The target was an ESAT-6-like protein from Streptomycetaceae.

Target sequence: MAGQQYTTTEEEMVAFSGKISSVNQSIQGEISRLNTVVDTITSGWKGAAASSYNQLQSQVNEDANRLNQLLGEIKEAIDETTKNYSASEEEQAQSISHVSASASPFG

Starting minibinder: MAKREIAQLLKRLKKALSDLTDDSDEMAEPHGGDDGDVKEVKKVLERIFELFAEIAALFAASRLL

This is the structural model for those sequences.
């Protein structure tokens, strides 16, 4: 594969995509553990104290799900751009198709 | 922008998790004082904060998005 400079850019995108996925999976695992422990702790709590704590727990779960979804969308966009990069060993300034890319490492 | 939306989400998550940490300290004593469970919650929250910091660092270093 010619263009080692472009291979380095692809390598960076692949590494970034992998790190997003790895950290996202770790977050989901820790959220799951959090939910288990919180459920155990609050099972004996009463009234407003338990309700307030479970509401914060619910907020964490909602936002974590949204983060997971958003990171997944970004990963998919990066992976799609990486596939286009494997086809573009030519100079990017000479390819009109790069103008239409939503992710724009070079426009 | 996805970067900005992620930063806002991380900020909200950190706020909610910080509130959970504070509530854990205040709630555990009245409900039987099971220090093991409260300590486990704090450890999980600490790891989540570290993972959020890792995500923020990834996006701060990234020029891809």
């Amino acid at each position: 594969m010619a263009g080692q400079q472009y291979t380095t850019t692809e390598e960076e995108m692949v590494a970034f995509s992998g790190k997003i996925s790895s950290v996202n999976q770790s977050i989901q695992g820790e959220i799951s553990r959090l939910n288990t422990v919180v459920d155990t702790i609050t099972s004996g709590w009463k009234g407003a104290a338990a309700s307030s704590y479970n509401q914060l727990q619910s907020q964490v779960n909602e936002d974590a799900n949204r983060l997971n979804q958003l990171l997944g969308e970004i990963k998919e966009a990066i992976d799609e751009t990486t596939k286009n990069y494997s086809a573009s060993e030519e100079e990017q300034a000479q390819s009109i198709s790069h103008v239409s890319a939503s992710a724009s490492p070079f426009g | 922008m996805a970067k900005r939306e992620i930063a806002q989400l991380l900020k909200r998550l950190k706020k909610a998790l910080s509130d959970l940490t504070d509530d854990s300290d205040e709630m555990a004593e009245p409900h039987g004082g099971d220090d093991g469970d409260v300590k486990e919650v704090k450890k999980v929250l600490e790891r989540i904060f570290e993972l959020f910091a890792e995500i923020a660092a990834l996006f701060a270093a990234s020029r891809l998005l």

All structures were modelled, so every effect on binding below is a prediction, not a measurement.

## Step 1: D23E/R47H

With D23E/R47H applied, predicted contact with the target stayed about the same. Neither the starting binder nor this variant settled into a reliable pose, so there were no contacts to compare. The start remained the running best.

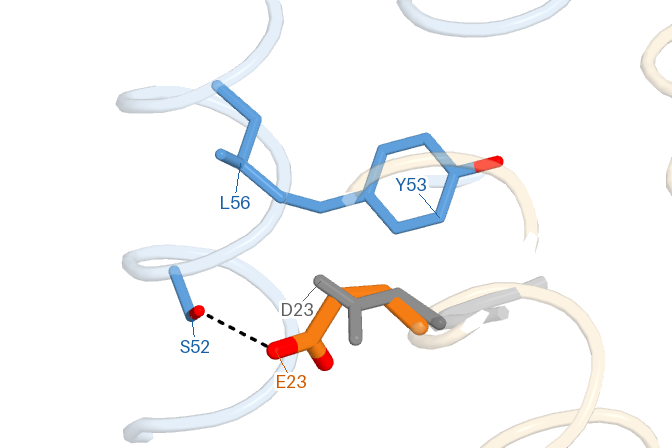
Binder swap D23E with target S52, Y53 and L56, showing the old side chain in gray, the new one in orange and target residues in blue. Each close-up shows one of several predicted models, with close polar atoms joined by dashes; a bond that most other predictions lack is treated as absent in the text.

## Step 2: A2E/F59M

A2E/F59M probably made little difference to predicted binding. An added charge in helix 1 and a more flexible hydrophobic side chain in helix 3 left the binder's placement uncertain, and the pair was dropped.

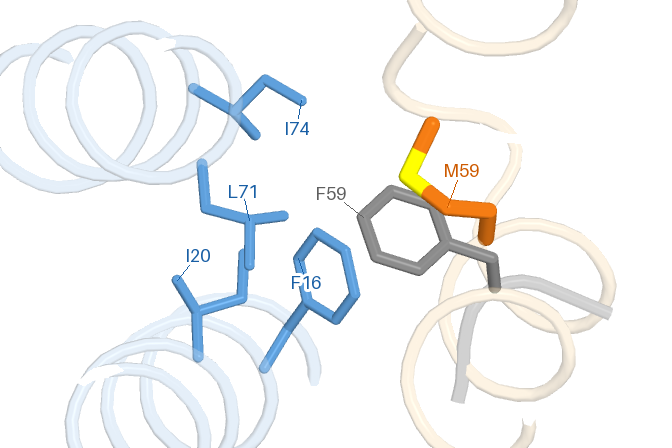
Binder swap F59M with target F16, I20, L71 and I74.

## Step 3: V41L/E54K

With V41L/E54K present, the binder's modelled hold was essentially unchanged. In helix 2, where no contacts could be assigned before, L41 lay against target V37 and I41, while K54 found no lasting partner. The hydrophobic contact brought no overall gain, and neither swap was kept.

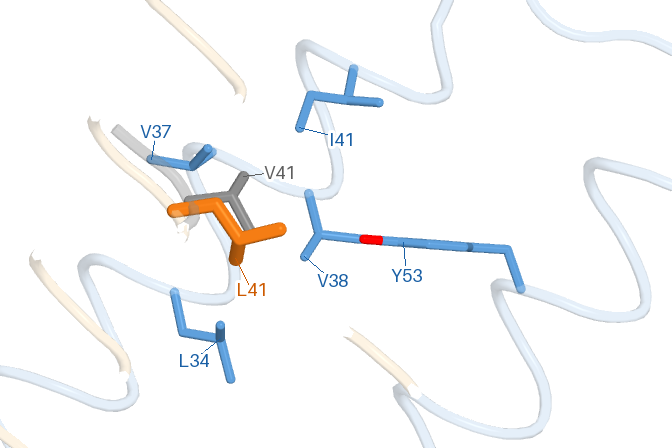
Binder swap V41L with target L34, V37, V38, I41 and Y53.

## Step 4: L9Y/L13F

When L9Y/L13F was applied, computed contact with the target persisted at about the same level. Both helix 1 leucines became aromatic, but the model still could not place the binder with confidence. The start stayed the running best.

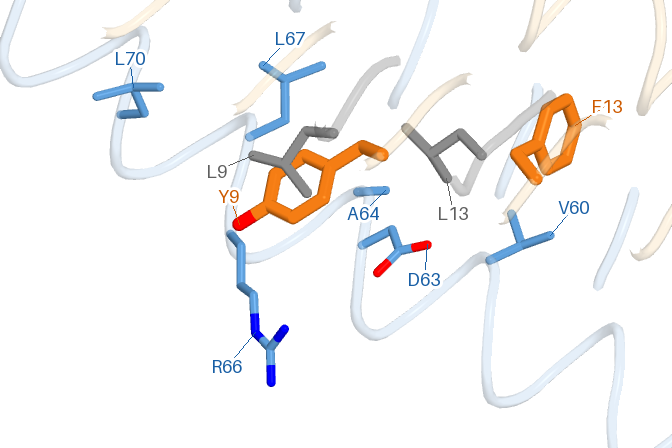
Binder swaps L9Y/L13F with target V60, D63, A64, R66, L67 and L70.

## Step 5: M27I/L51I

M27I/L51I was predicted to leave binding much as it was. Binder I27, in helix 1, met target W45, A49 and Y53, and binder I51, in helix 2, met target S26, I27 and E30. The start offered no dependable contacts for comparison, and the swaps were set aside.

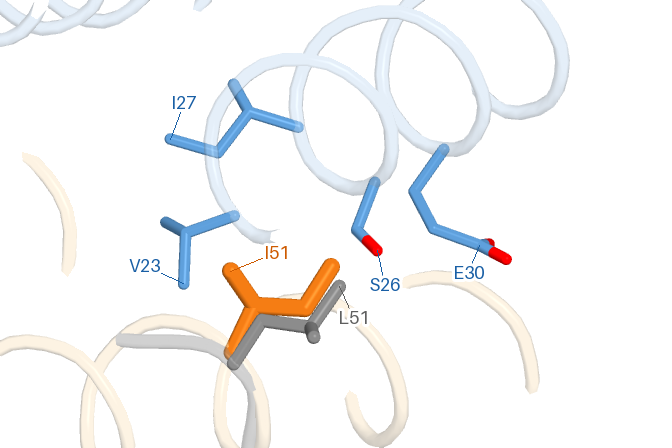
Binder swap L51I with target V23, S26, I27 and E30.

## Step 6: L9K/L20F

With L9K/L20F in place, the predicted hold tightened greatly. Helix 1, previously without a settled position, now lay along the target. Binder K9 rested against target E73 and I74 and formed a salt bridge with E73, while binder F20 sat against target V60, D63, A64 and L67.

Lysine suits a spot where an acid adjoins a hydrophobic residue, since it has a hydrocarbon stem and a charged tip. Phenylalanine offers a broad face to a mostly nonpolar patch. Together they may have fixed the helix's register, though neither was tested alone. This design became the running best.

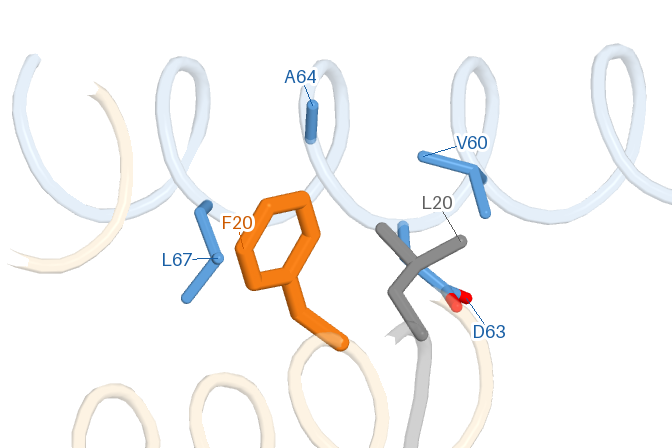
Binder swap L20F with target V60, D63, A64 and L67, the old binder laid onto the new pose.

## Step 7: L51F/F59W

Applying L51F/F59W weakened modelled contact with the target sharply. Binder L51 had lain against target V23, S26 and I27, and binder F59 against target F16, I74 and I78. With both enlarged, the pose was no longer reliable. One or both rings may have been too bulky, and the pair was discarded.

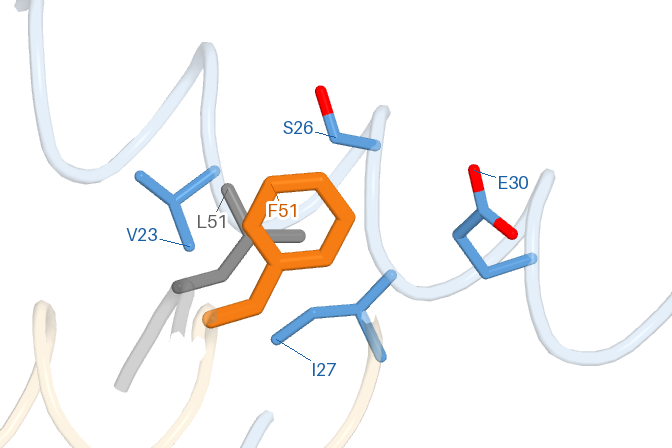
Binder swap L51F with target V23, S26, I27 and E30.

## Step 8: D23Y/E54Q

D23Y/E54Q was predicted to impair binding severely. Binder D23 had sat near the like charge of target D63, whereas Y23 lay against target S52 and Y53. Binder Q54 still touched target K19, but a hydrogen bond replaced the E54 salt bridge. Binder L13 lost target L67 and L70, and binder L17 also lost L67. These losses plausibly outweighed any relief of repulsion, and the running best stood.

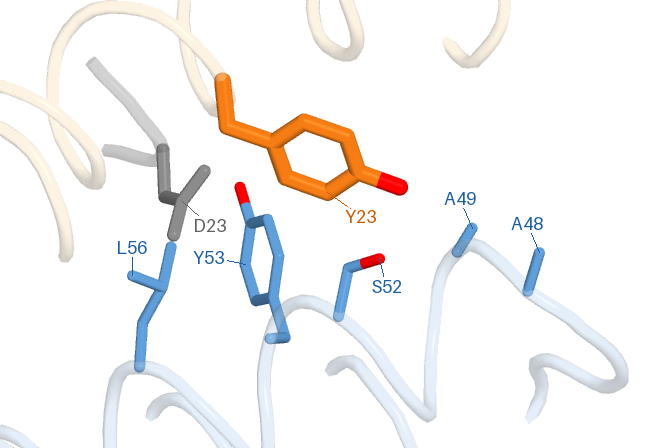
Binder swap D23Y with target A48, A49, S52, Y53 and L56, the old binder laid onto the new pose.

## Step 9: I55L/F59N

With I55L/F59N present, the computed hold plainly tightened. At the end of helix 2, binder I55 had touched target I20, V23 and L71, and L55 now touched F16, K19 and I20. Binder N59 gave up the phenylalanine's contacts with target F16, I74 and I78 and hydrogen-bonded to target E12.

Binder A60 gained target E12, A61 gained F16, and I48 gained I31. Contacts lapsed between binder A16, L45 and L51 and target L67, L34 and I27, respectively. A smaller polar residue may have let helix 3 settle beside E12 while leucine covered F16, but the credit could not be divided. Both swaps entered the running best.

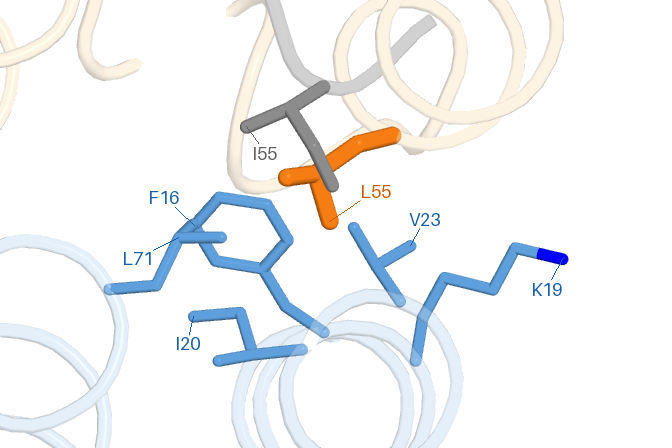
Binder swap I55L with target F16, K19, I20, V23 and L71.

## Step 10: V44L/F52Y

When V44L/F52Y was applied, predicted contact weakened greatly and the pose shifted. Binder V44 had met target E30, R33 and L34, but L44 met S26, I27 and E30. Binder F52 had rested on target I27, L67 and L71, whereas Y52 kept no stable contact. A hydroxyl was likely unwelcome on that nonpolar patch, though the longer leucine could also have displaced helix 2.

Binder I6 and L10 lost target I78 and I74, binder D37 lost its hydrogen bond to target W45, and binder E40 came near the like charge of target E30. The pair was dropped.

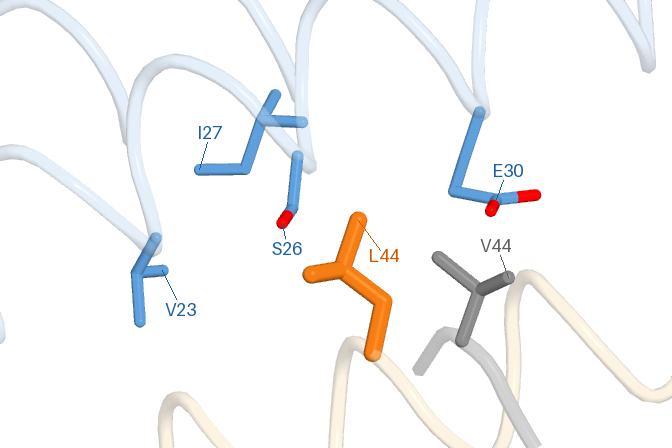
Binder swap V44L with target V23, S26, I27 and E30, the old binder laid onto the new pose.

## Step 11: V41W/I48A

V41W/I48A probably did heavy damage to predicted binding. Binder V41 had touched target L34, and binder I48 had touched target E30 and I31. Afterwards the binder could not be placed reliably. Tryptophan may have crowded the interface, alanine may have left a gap, or both. Neither was kept.

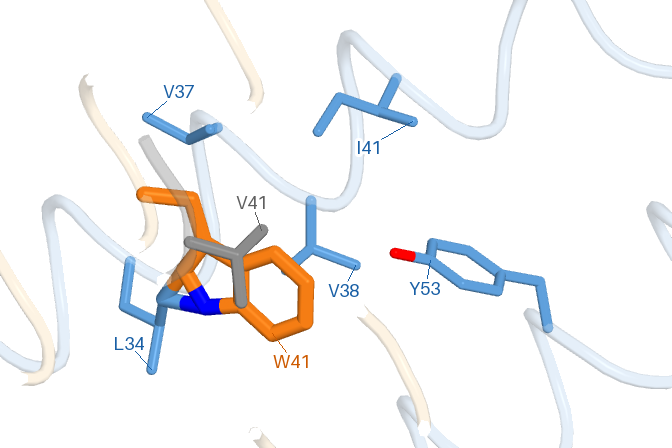
Binder swap V41W with target L34, V37, V38, I41 and Y53.

## Step 12: A16I/D23R

With A16I/D23R in place, the modelled hold loosened considerably. Binder A16 had touched target R66, while I16 touched Q59. Binder R23 hydrogen-bonded to target S52 instead of pairing with D63, the acid near the old aspartate. Binder F20 lost target L67, and binder F52 lost target L71. The bulkier residues may have unseated helix 1, and the running best was unchanged.

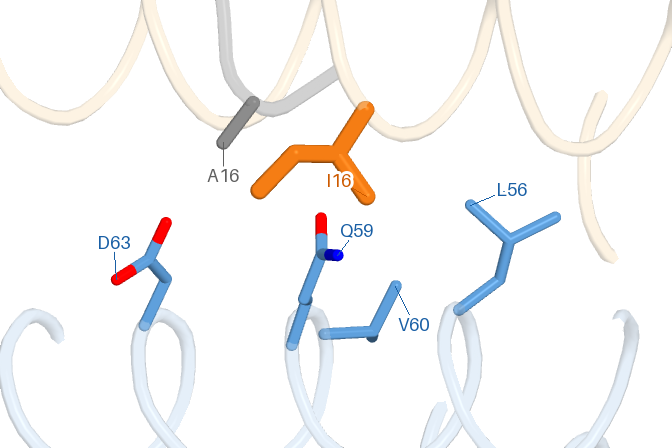
Binder swap A16I with target L56, Q59, V60 and D63, the old binder laid onto the new pose.

## Step 13: D23H/L58I

Applying D23H/L58I plainly weakened computed contact with the target. Binder H23 replaced the like-charge approach to target D63 with a hydrogen bond and also touched target Q59. In the loop before helix 3, binder I58 kept the leucine's partners, target F16 and K19.

These local contacts did not explain the decline. Nearby, however, binder N59 and A60 both lost target E12, perhaps because isoleucine's branching altered the loop. The swaps were not retained.

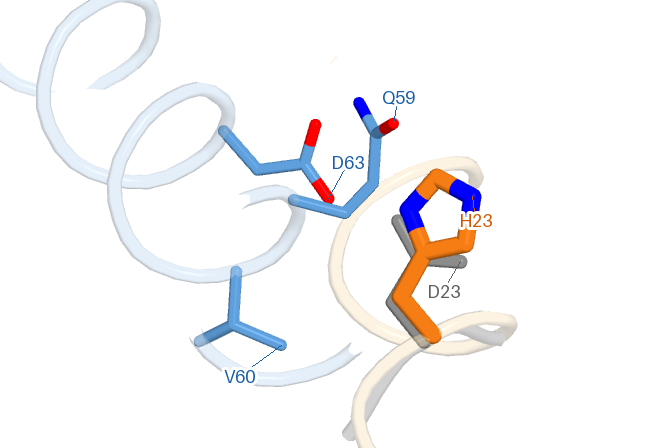
Binder swap D23H with target Q59, V60 and D63.

## Step 14: A2L/S62L

A2L/S62L was predicted to impair binding badly, and the pose moved. Binder A2 had sat against target T81, whereas L2 only grazed L70, E73 and I74. Binder S62 had lacked a consistent partner, and L62 reached target F16 and I74.

Binder F20 picked up target L34 and L56, but binder I6, K9 and R12 lost target A77, E73 and L70, respectively. The added hydrophobic bulk seemed to pull helix 1 out of register. The pair was discarded.

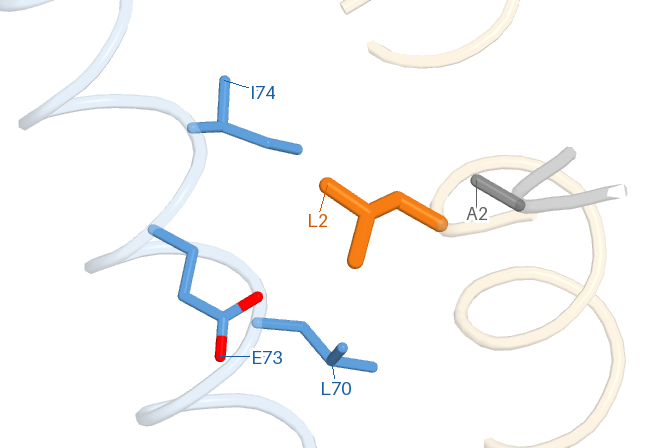
Binder swap A2L with target L70, E73 and I74, the old binder laid onto the new pose.

## Step 15: V38R/R47I

With V38R/R47I present, the predicted hold became much looser. Binder V38 had lain against target Y53, and R38 found no regular partner. Binder I47 still touched target E30 and avoided the arginine's repulsion with target R33, but could not form its salt bridge to E30. The hydrogen bonds from binder D37 to target W45 and binder N59 to target E12 also disappeared. Each swap removed a plausibly useful interaction, and neither was carried forward.

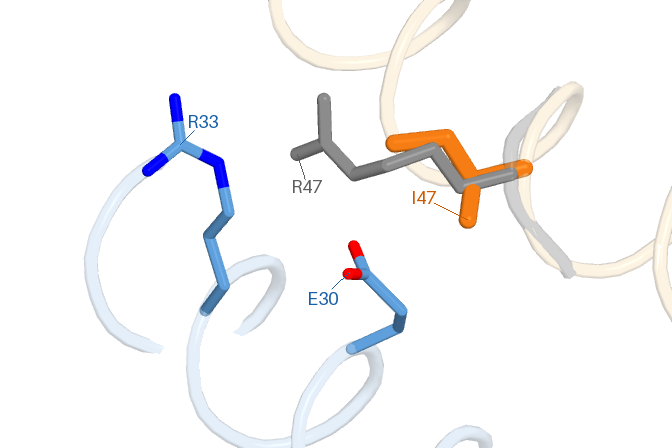
Binder swap R47I with target E30 and R33.

## Step 16: L45H/E54D

When L45H/E54D was applied, modelled contact with the target weakened markedly. Binder L45 had only brushed target L34, and H45 made no persistent contact. Binder D54 kept the negative charge but scarcely reached target K19, so the salt bridge was lost. Binder D37 and N59 again lost their hydrogen bonds to target W45 and E12.

Aspartate was probably too short, although histidine might also have disturbed the binder's own packing. The running best stood.

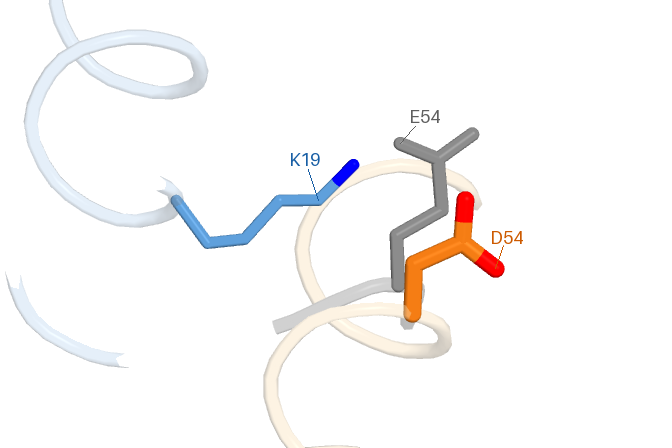
Binder swap E54D with target K19.

## The resulting design

The best design overall came from step 9 and carried L9K/L20F/I55L/F59N. It had a confidently modelled interface and was predicted to bind far better than the start.

Final minibinder: MAKREIAQKLKRLKKALSDFTDDSDEMAEPHGGDDGDVKEVKKVLERIFELFAELAALNAASRLL

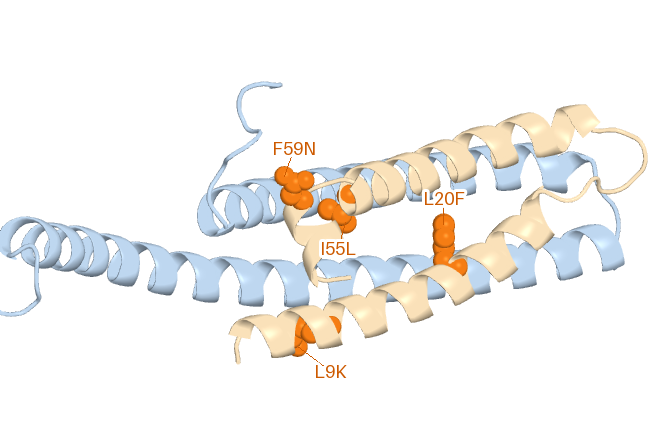
The whole final complex, with the target in pale blue, the binder in pale orange and side chains that differ from the start as orange spheres.

## What the predictions favored

The predictions favored hydrophobic side chains fitted closely along the target's helices. In binder helix 1, I6, L10, L13, L17 and F20 covered the target stretch from V60 to I78, and M27 lay against target Y53, L56, Q57 and V60. In helix 2, medium-sized aliphatic residues at 41, 44, 48, 51 and 55 followed the target from L34 back to F16. Binder F52 spanned target I27, L67 and L71, a site that appeared to suit a nonpolar ring.

Around this core, the favored polar residues had both the right chemistry and enough reach. Binder K9, R47 and E54 formed salt bridges with target E73, E30 and K19, and binder E40 and R63 paired with target R33 and E12. Binder D37 and N59 hydrogen-bonded to target W45 and E12. Designs that lost either of those hydrogen bonds were predicted to bind less well.

Because swaps came in pairs, the cautions for individual positions remained inferences. The models argued against extra bulk at binder positions 2, 16, 41, 44, 51 and 62, alanine at 48, a hydroxyl at 52, and a shorter or neutral residue at 54. Removing the like charge at binder 23 never gave a net gain in the pairs tried. Overall, the predictions favored preserving the fit of the whole interface over adding an attractive local contact.